# Redesigning a nanobody against Methylobacter FliT

The target was the flagellar protein FliT from Methylobacter.

Target sequence: MSLSIQQNKLAEIIDFTDKMLGYANAGDWESVDALQRIRDGVITDLFSDSVIVEADFLAEQIRHILKVDKEIMALGWLYRNDLQEQLRKIQQGKSAVKAYSAL

Starting nanobody, numbered sequentially along the chain: QVQLVESGGGSVQPGESLRLSCQASGRISDFPVMAWYRQAPGKQRELVARILSNRPISYGDSAWGRFTISRDNTRNTVYLQMTSLNVEDTAVYYCNGVSADDPDPGDIEQYWGRGTQVTVSS

Predicted starting complex, target first:
Amino acid sequence: MSLSIQQNKLAEIIDFTDKMLGYANAGDWESVDALQRIRDGVITDLFSDSVIVEADFLAEQIRHILKVDKEIMALGWLYRNDLQEQLRKIQQGKSAVKAYSAL
Amino acid sequence: QVQLVESGGGSVQPGESLRLSCQASGRISDFPVMAWYRQAPGKQRELVARILSNRPISYGDSAWGRFTISRDNTRNTVYLQMTSLNVEDTAVYYCNGVSADDPDPGDIEQYWGRGTQVTVSS
Repeated sequence: MSLSIQQNKLAEIIDFTDKMLGYANAGDWESVDALQRIRDGVITDLFSDSVIVEADFLAEQIRHILKVDKEIMALGWLYRNDLQEQLRKIQQGKSAVKAYSAL
Repeated sequence: QVQLVESGGGSVQPGESLRLSCQASGRISDFPVMAWYRQAPGKQRELVARILSNRPISYGDSAWGRFTISRDNTRNTVYLQMTSLNVEDTAVYYCNGVSADDPDPGDIEQYWGRGTQVTVSS
């Protein structure tokens, strides 16, 4: 794998990572999951051969990916927590309606 | 254990501006997500603005476009600049932070400030 091909794959990984964050912020978790699978494939392809990209540059890009992935994970946790709370409110409402209807 | 302390609240007239501050006892660079929430009397707590690592994120329509969130990692502070305030903005405003520690993906913690009162009245 040539240096220019490796640089292009690394740029694609960064682009997918940034797009995943945009979808996570918009609450579109289906798109986040889809892009993650595509990005994982490109990551696998890049590291299937000896990486000749300059080491300090590569390390900087990996730090960026990890930082953004932490942001996506935190947003995902907030999303799941909010869904669980909405489900509790729906069950409380159903329970109140059920009790009322039994009068 | 991180503490978040809000300040800058107070009473203002419609059309005026306020800047809220949230001072963290720990490093806010360890918080991938920080946010401001508010709770008006008789209403549920709602998101006002969310910020990631120096990338402001705004939610909402033209009413929410009046507020700007920012963070200063060197001062461990998150700000909410509020402009063109109206009576419906009267609420307690809460600072919120979400940490995510590596390598344990289940080690996500949420922190809340005690809140600062904003009152808009003629």

All structures and binding outcomes described here were computed, and none was measured.

## Candidate 1: I108R

The binder's I108, in CDR3, rested against the target's W77. With arginine in its place, the nanobody was predicted to bind more weakly, and the starting design remained the current lead. The complex could not be modelled reliably. A nonpolar side chain suits the face of a tryptophan ring, and a long, charged one probably covered it less well.

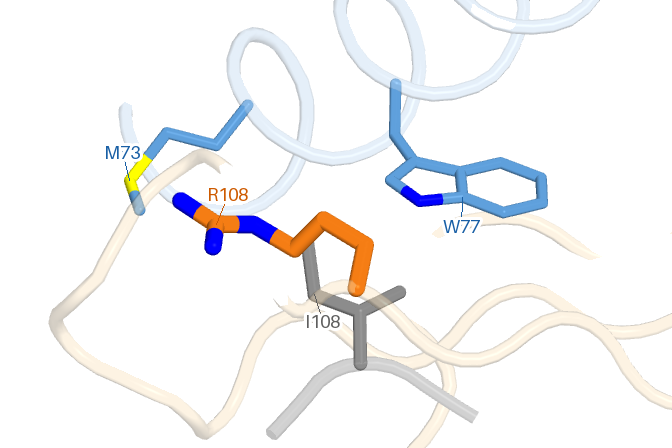
I108R near the target's M73 and W77, with the old side chain in gray, the new one in orange and target residues in blue. Dashes in these pictures mark polar contacts in a single prediction; the text counts only contacts that most of the models share.

## Candidate 2: N54S + G106T

Neither N54 in CDR2 nor G106 in CDR3 had a steady contact with the target. The pair of changes was predicted to tighten binding, and both were carried forward.

S54 now hydrogen-bonded to the target's E71 through its backbone and side chain, while T106 made no lasting contact. Elsewhere, the binder's P105 met target M73, and its I57 lost touch with target N25. A short hydroxyl side chain is a good partner for a carboxylate, making serine the likelier contributor, although this candidate did not separate the changes.

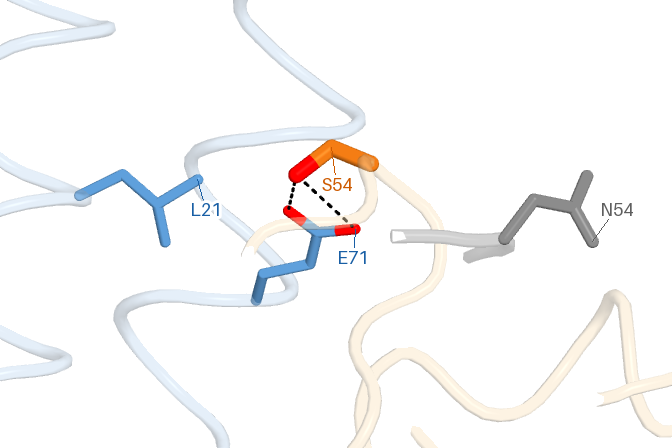
N54S near the target's L21 and E71, with the old binder laid onto the new pose.

## Candidate 3: S53T + V98P + A100F

In CDR2, S53 hydrogen-bonded to the target's E71. In CDR3, V98 lay against target A74 and L78, and A100 against target K70. This combination was expected to hurt binding severely and was dropped.

No dependable pose emerged. Threonine's extra methyl could have crowded the E71 site, proline could have distorted the strand entering CDR3, and phenylalanine may have needed more room than alanine left. No single change could be blamed.

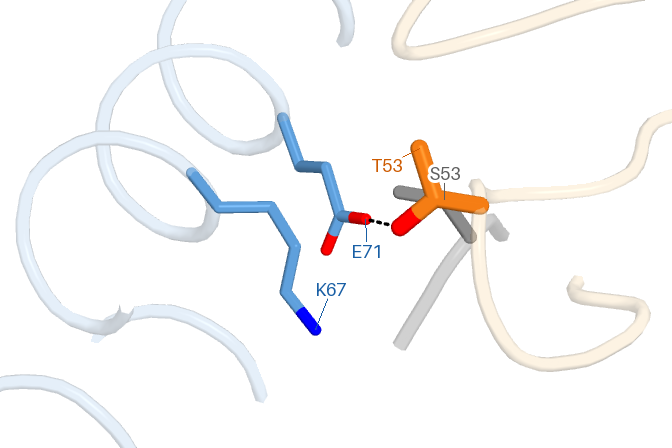
S53T with the target's K67 and E71.

## Candidate 4: D102Q + P105E + Q110F

These changes all fell in CDR3, where D102 formed a salt bridge with the target's K70, P105 touched target M73 and Q110 leaned on target W77. The variant was predicted to bind far more weakly than the current lead.

Its position on the target was uncertain. It gave up a charge pair, put an acid beside methionine and brought a rigid ring up to tryptophan, any of which might have contributed.

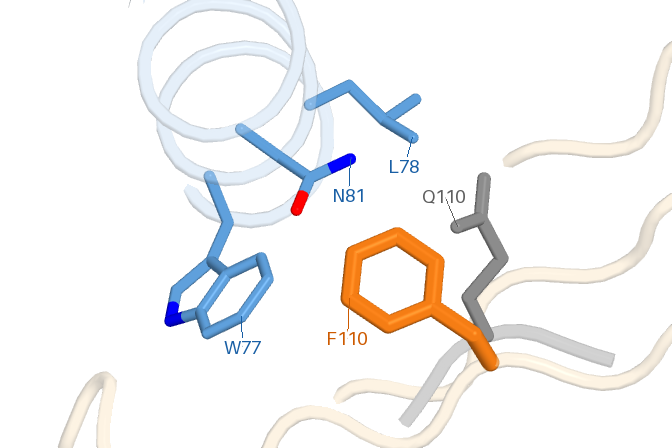
Q110F with the target's W77, L78 and N81.

## Candidate 5: R50T + S58D + V98I

In CDR2, R50 lay against the target's L75 and S58 hydrogen-bonded to target N25, while V98 in CDR3 covered target A74 and L78. Predicted binding fell sharply, so the changes were discarded.

The modelled complex was too uncertain to show new contacts. Threonine lacks arginine's reach, aspartate added a negative charge near N25, and even isoleucine's extra carbon might have overfilled a snug site. Their separate effects were unknown.

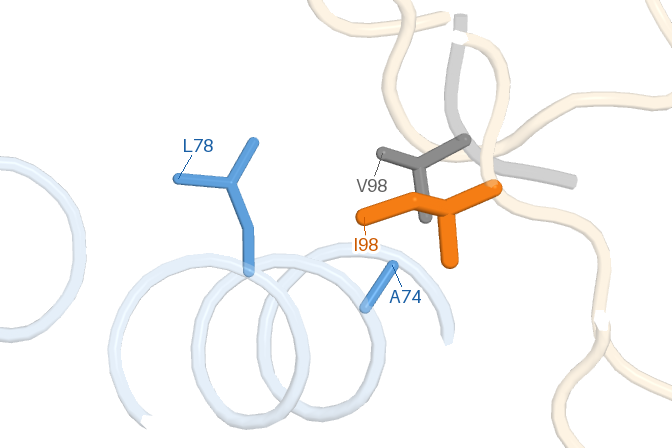
V98I with the target's A74 and L78.

## Candidate 6: V33W

V33, in CDR1, sat against the target's L75. Tryptophan here was predicted to make binding much weaker, and valine stayed. No convincing complex was found. Both residues are hydrophobic, so size was the likely problem: a large indole could have held the nanobody away from the helix.

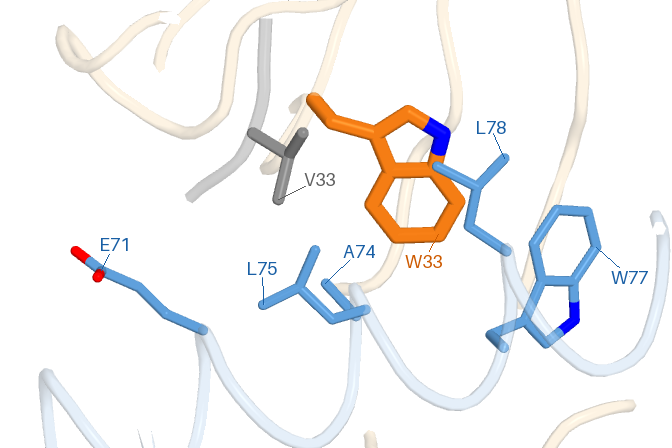
V33W with the target's E71, A74, L75, W77 and L78.

## Candidate 7: S54L + S58G

The binder's S54 and S58 hydrogen-bonded to the target's E71 and N25, respectively. Replacing both was expected to hurt greatly, and the current lead was kept.

The variant had no trustworthy pose. Neither replacement has a hydroxyl, and leucine would put nonpolar bulk beside a carboxylate. Lost polar contacts were a plausible cause, though the two changes could not be weighed separately.

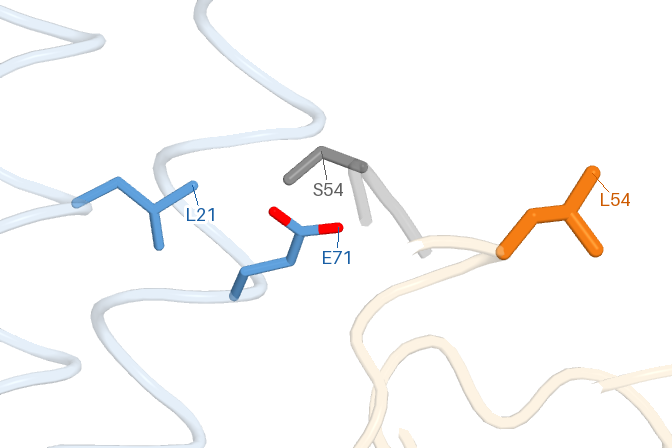
S54L near the target's L21 and E71, with the variant laid onto the earlier design's pose.

## Candidate 8: S58H

This change again replaced the serine that hydrogen-bonded to the target's N25. Predicted binding was about the same, and the change was not adopted. H58 only grazed N25, suggesting that the serine's hydrogen bond was dispensable and that the position had room for a larger residue.

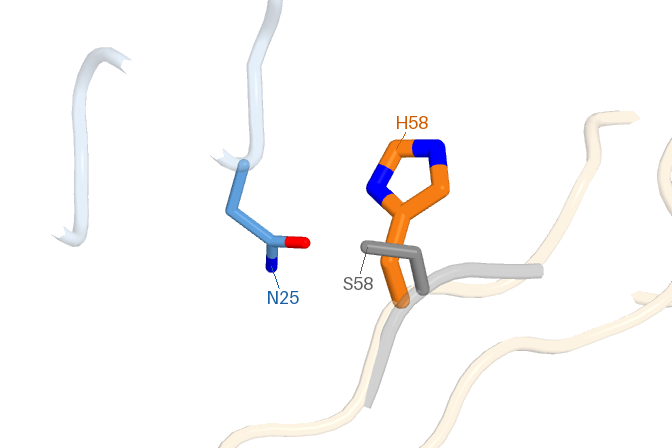
S58H with the target's N25.

## Candidate 9: Q110Y

The binder's Q110 rested on the target's W77. The tyrosine variant was predicted to bind much more weakly and was set aside.

It could not be placed with confidence. Aromatic rings often pair well, but this site apparently favored a slimmer, flexible side chain. That reading also fitted candidate 4, which carried phenylalanine here among its changes.

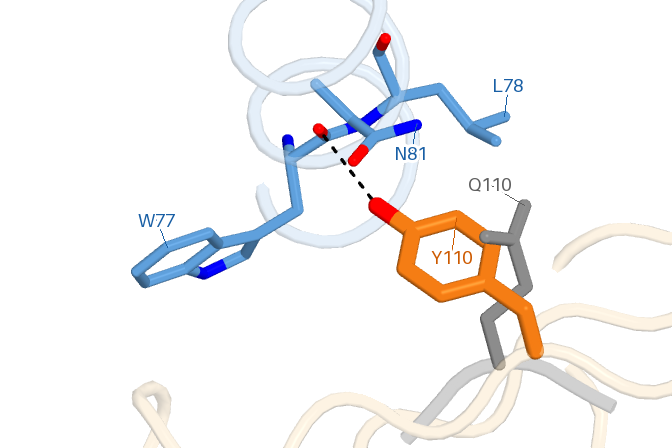
Q110Y with the target's W77, L78 and N81.

## Candidate 10: I57T

In the current lead, I57 of CDR2 had no steady target contact. Threonine was expected to help, and this variant became the current lead.

T57 formed a hydrogen bond from its backbone to the target's N25. Because the bond came from the main chain, the side chain's role was probably indirect: a smaller, more polar residue may have let this stretch settle closer to the asparagine.

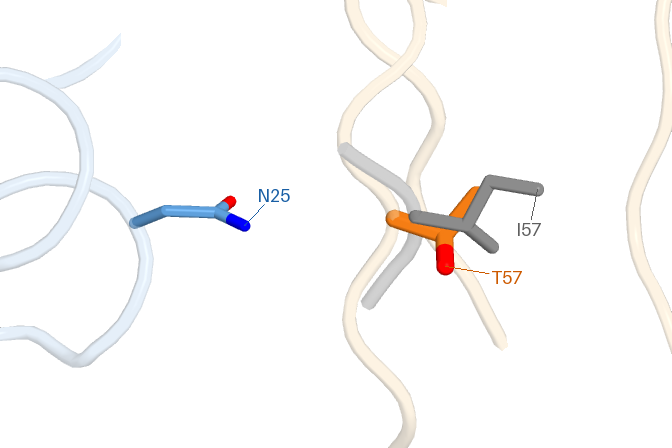
I57T with the target's N25.

## Candidate 11: P32L + S54G

P32, in CDR1, nestled against the target's K70, E71 and A74, and S54 hydrogen-bonded to that same glutamate. Together the changes were predicted to weaken binding greatly, and neither was kept.

No reliable arrangement was obtained. Leucine may have been too large for proline's place, while glycine removed a hydroxyl and could have loosened CDR2. Either might have disturbed the contacts around E71.

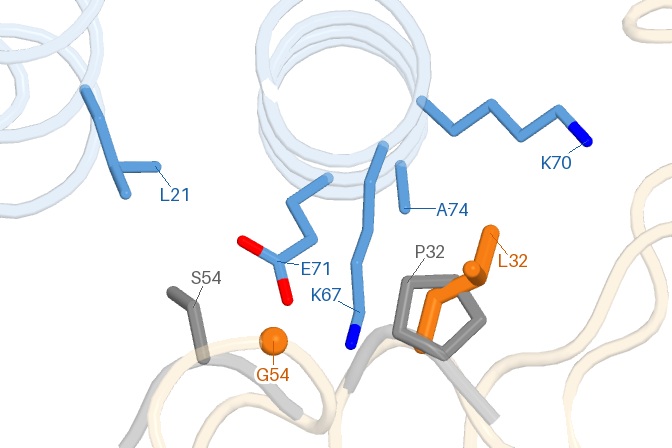
P32L + S54G with the target's L21, K67, K70, E71 and A74.

## Candidate 12: P32A

Here alanine alone replaced the proline that touched the target's K70, E71 and A74. The nanobody was predicted to bind more weakly, so the current lead stood. A32 still reached E71 but no longer met K70 or A74. The lost surface, and perhaps the loss of proline's stiffness, offered a likely explanation.

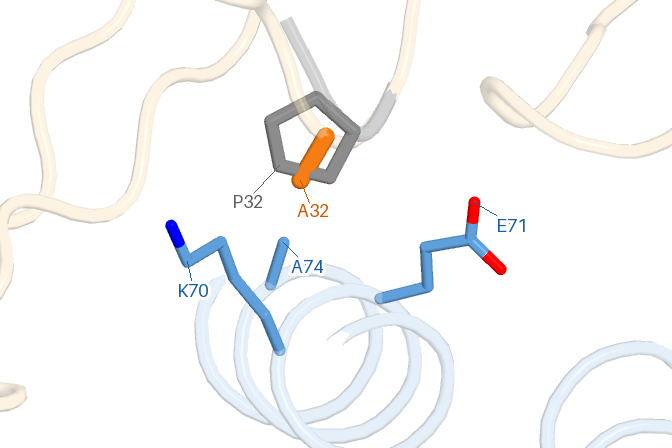
P32A with the target's K70, E71 and A74.

## Candidate 13: S54N

This change restored the original asparagine where S54 hydrogen-bonded to the target's E71. It was expected to hurt, and serine was retained.

N54 lay against target K67 and no longer bonded to E71. With T106 still present, this comparison isolated a benefit of serine and supported the reading of candidate 2. Its short side chain probably let both hydroxyl and backbone approach the carboxylate.

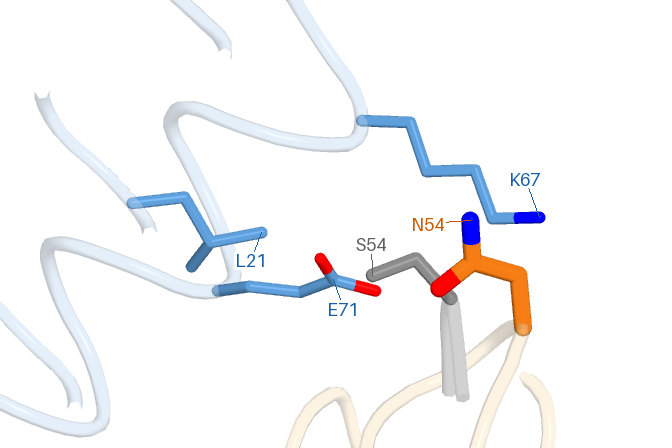
S54N with the target's L21, K67 and E71.

## Candidate 14: P32A + R55G + Q110E

P32 contacted the target's K70, E71 and A74, R55 in CDR2 had no steady partner, and Q110 lay on target W77. The variant was predicted to bind more tightly and became the current lead, with all three changes.

A32 again touched only E71, G55 made no lasting contact, and E110 stayed against W77. These contacts did not explain the gain. Since P32A alone had been unfavorable, one or both of the other changes probably offset it or altered its effect. Glycine may have eased the CDR2 turn, and glutamate preserved glutamine's shape, but neither was tested alone.

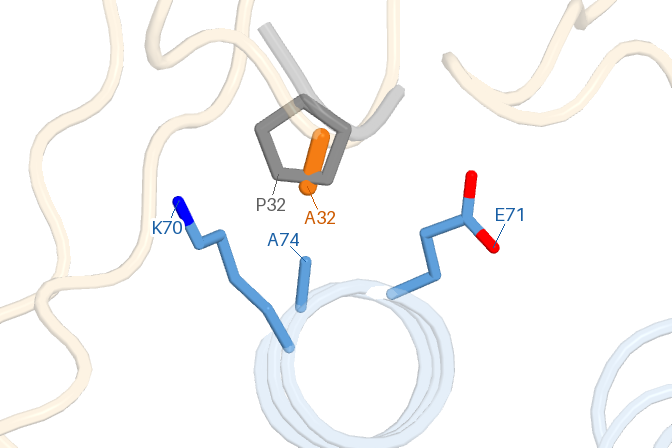
P32A with the target's K70, E71 and A74.

## Candidate 15: I108P

The binder's I108 now touched the target's M73 as well as W77. Proline left predicted binding essentially unchanged, and isoleucine was kept.

P108 held on to W77 but not M73, and the binder's V98 lost contact with target A74. Set beside the arginine of candidate 1, this suggested that nonpolar contact with W77 mattered more than the exact shape of the side chain.

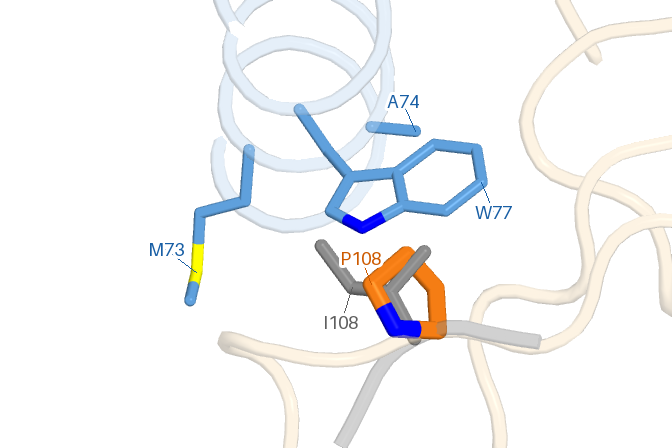
I108P with the target's M73, A74 and W77.

## Candidate 16: S58K

By this stage, the binder's S58 only brushed the target's N25. With lysine there, the nanobody was predicted to bind more tightly, and the change was carried forward.

K58 itself still made only a glancing contact with N25. However, the binder's R50 gained hydrogen bonds to that residue's backbone and side chain. The benefit therefore seemed indirect, perhaps arising from a shift in the neighboring arginine.

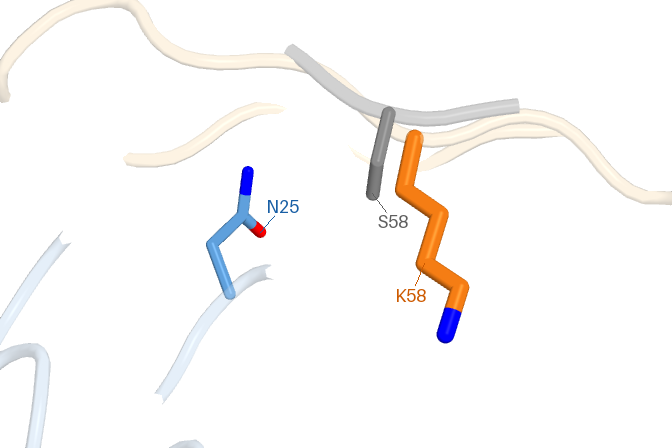
S58K with the target's N25.

## Candidate 17: D101Q

D101, in CDR3, lay just within reach of the target's K70. Glutamine was expected neither to help nor to hurt, and the current lead was unchanged. Q101 had no steady target contact. The aspartate had probably contributed little, despite having an opposite charge nearby.

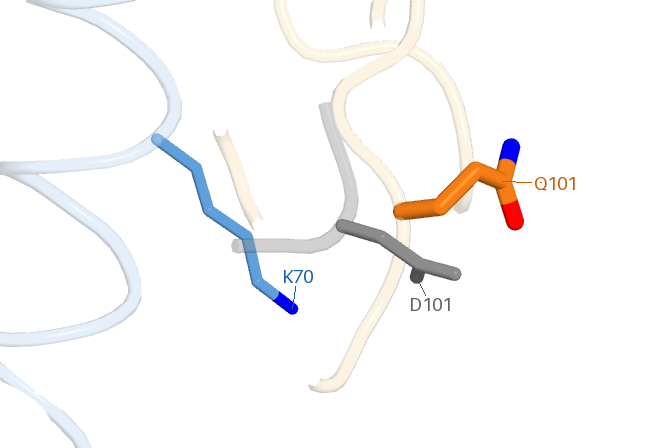
D101Q with the target's K70.

## Candidate 18: I28L

I28, in CDR1, made no steady contact with the target. The leucine variant was predicted to bind about as well as the current lead and was not adopted. L28 also stayed clear of the target, so exchanging these similar side chains presumably left the interface undisturbed.

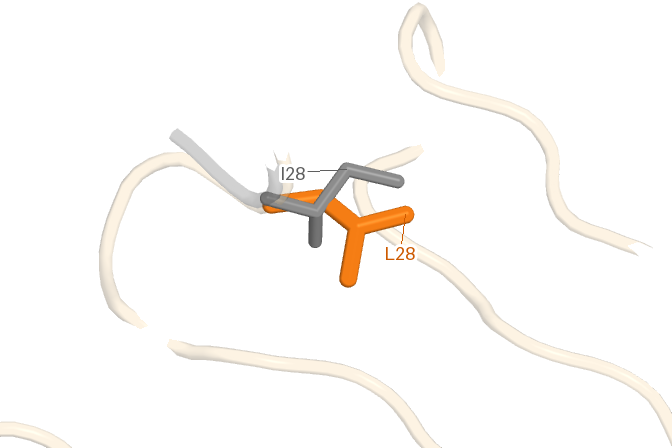
I28L, with no target residue close enough to be drawn.

## The final design

Candidate 16 was the best design overall, carrying P32A + N54S + R55G + I57T + S58K + G106T + Q110E. It was predicted to bind far more tightly than the starting nanobody, although its modelled interface was only moderately certain.

Final sequence: QVQLVESGGGSVQPGESLRLSCQASGRISDFAVMAWYRQAPGKQRELVARILSSGPTKYGDSAWGRFTISRDNTRNTVYLQMTSLNVEDTAVYYCNGVSADDPDPTDIEEYWGRGTQVTVSS

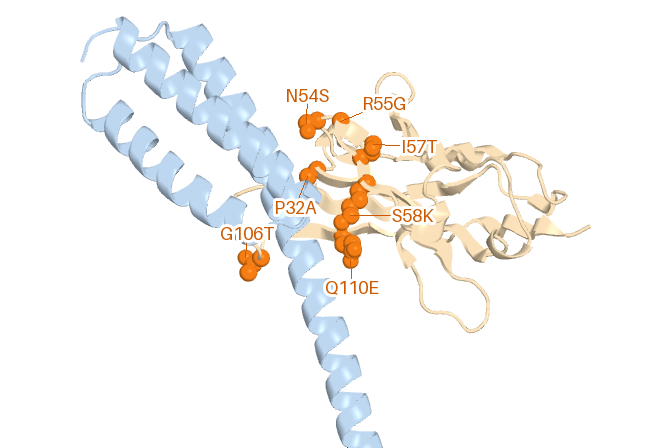
The final complex, with the target in pale blue, the binder in pale orange and side chains that differ from the start as orange spheres.

## What the predictions favored

On this helical surface, the predictions favored short hydrogen-bond donors at the target's E71, supplied by the binder's S53 and S54. The target's N25 was held by the binder's R50 and the backbone of T57, with lysine at binder position 58 apparently assisting indirectly.

Modestly sized nonpolar side chains covered the hydrophobic surface. The binder's L52 met target L21 and L75, V33 met target L78, and V98 met target A74, W77 and L78. Its A100 and P105 lay against target K70 and M73, respectively. Beside target W77, the predictions accepted isoleucine or proline at binder position 108 and a slim glutamine or glutamate at 110.

The clearest things to avoid in the binder were tryptophan at 33, tyrosine at 110, arginine at 108 and asparagine at 54. Alanine at 32 was unfavorable alone and entered the final design only alongside other changes. Overall, the predictions favored a close fit and well-placed polar groups over added aromatic bulk.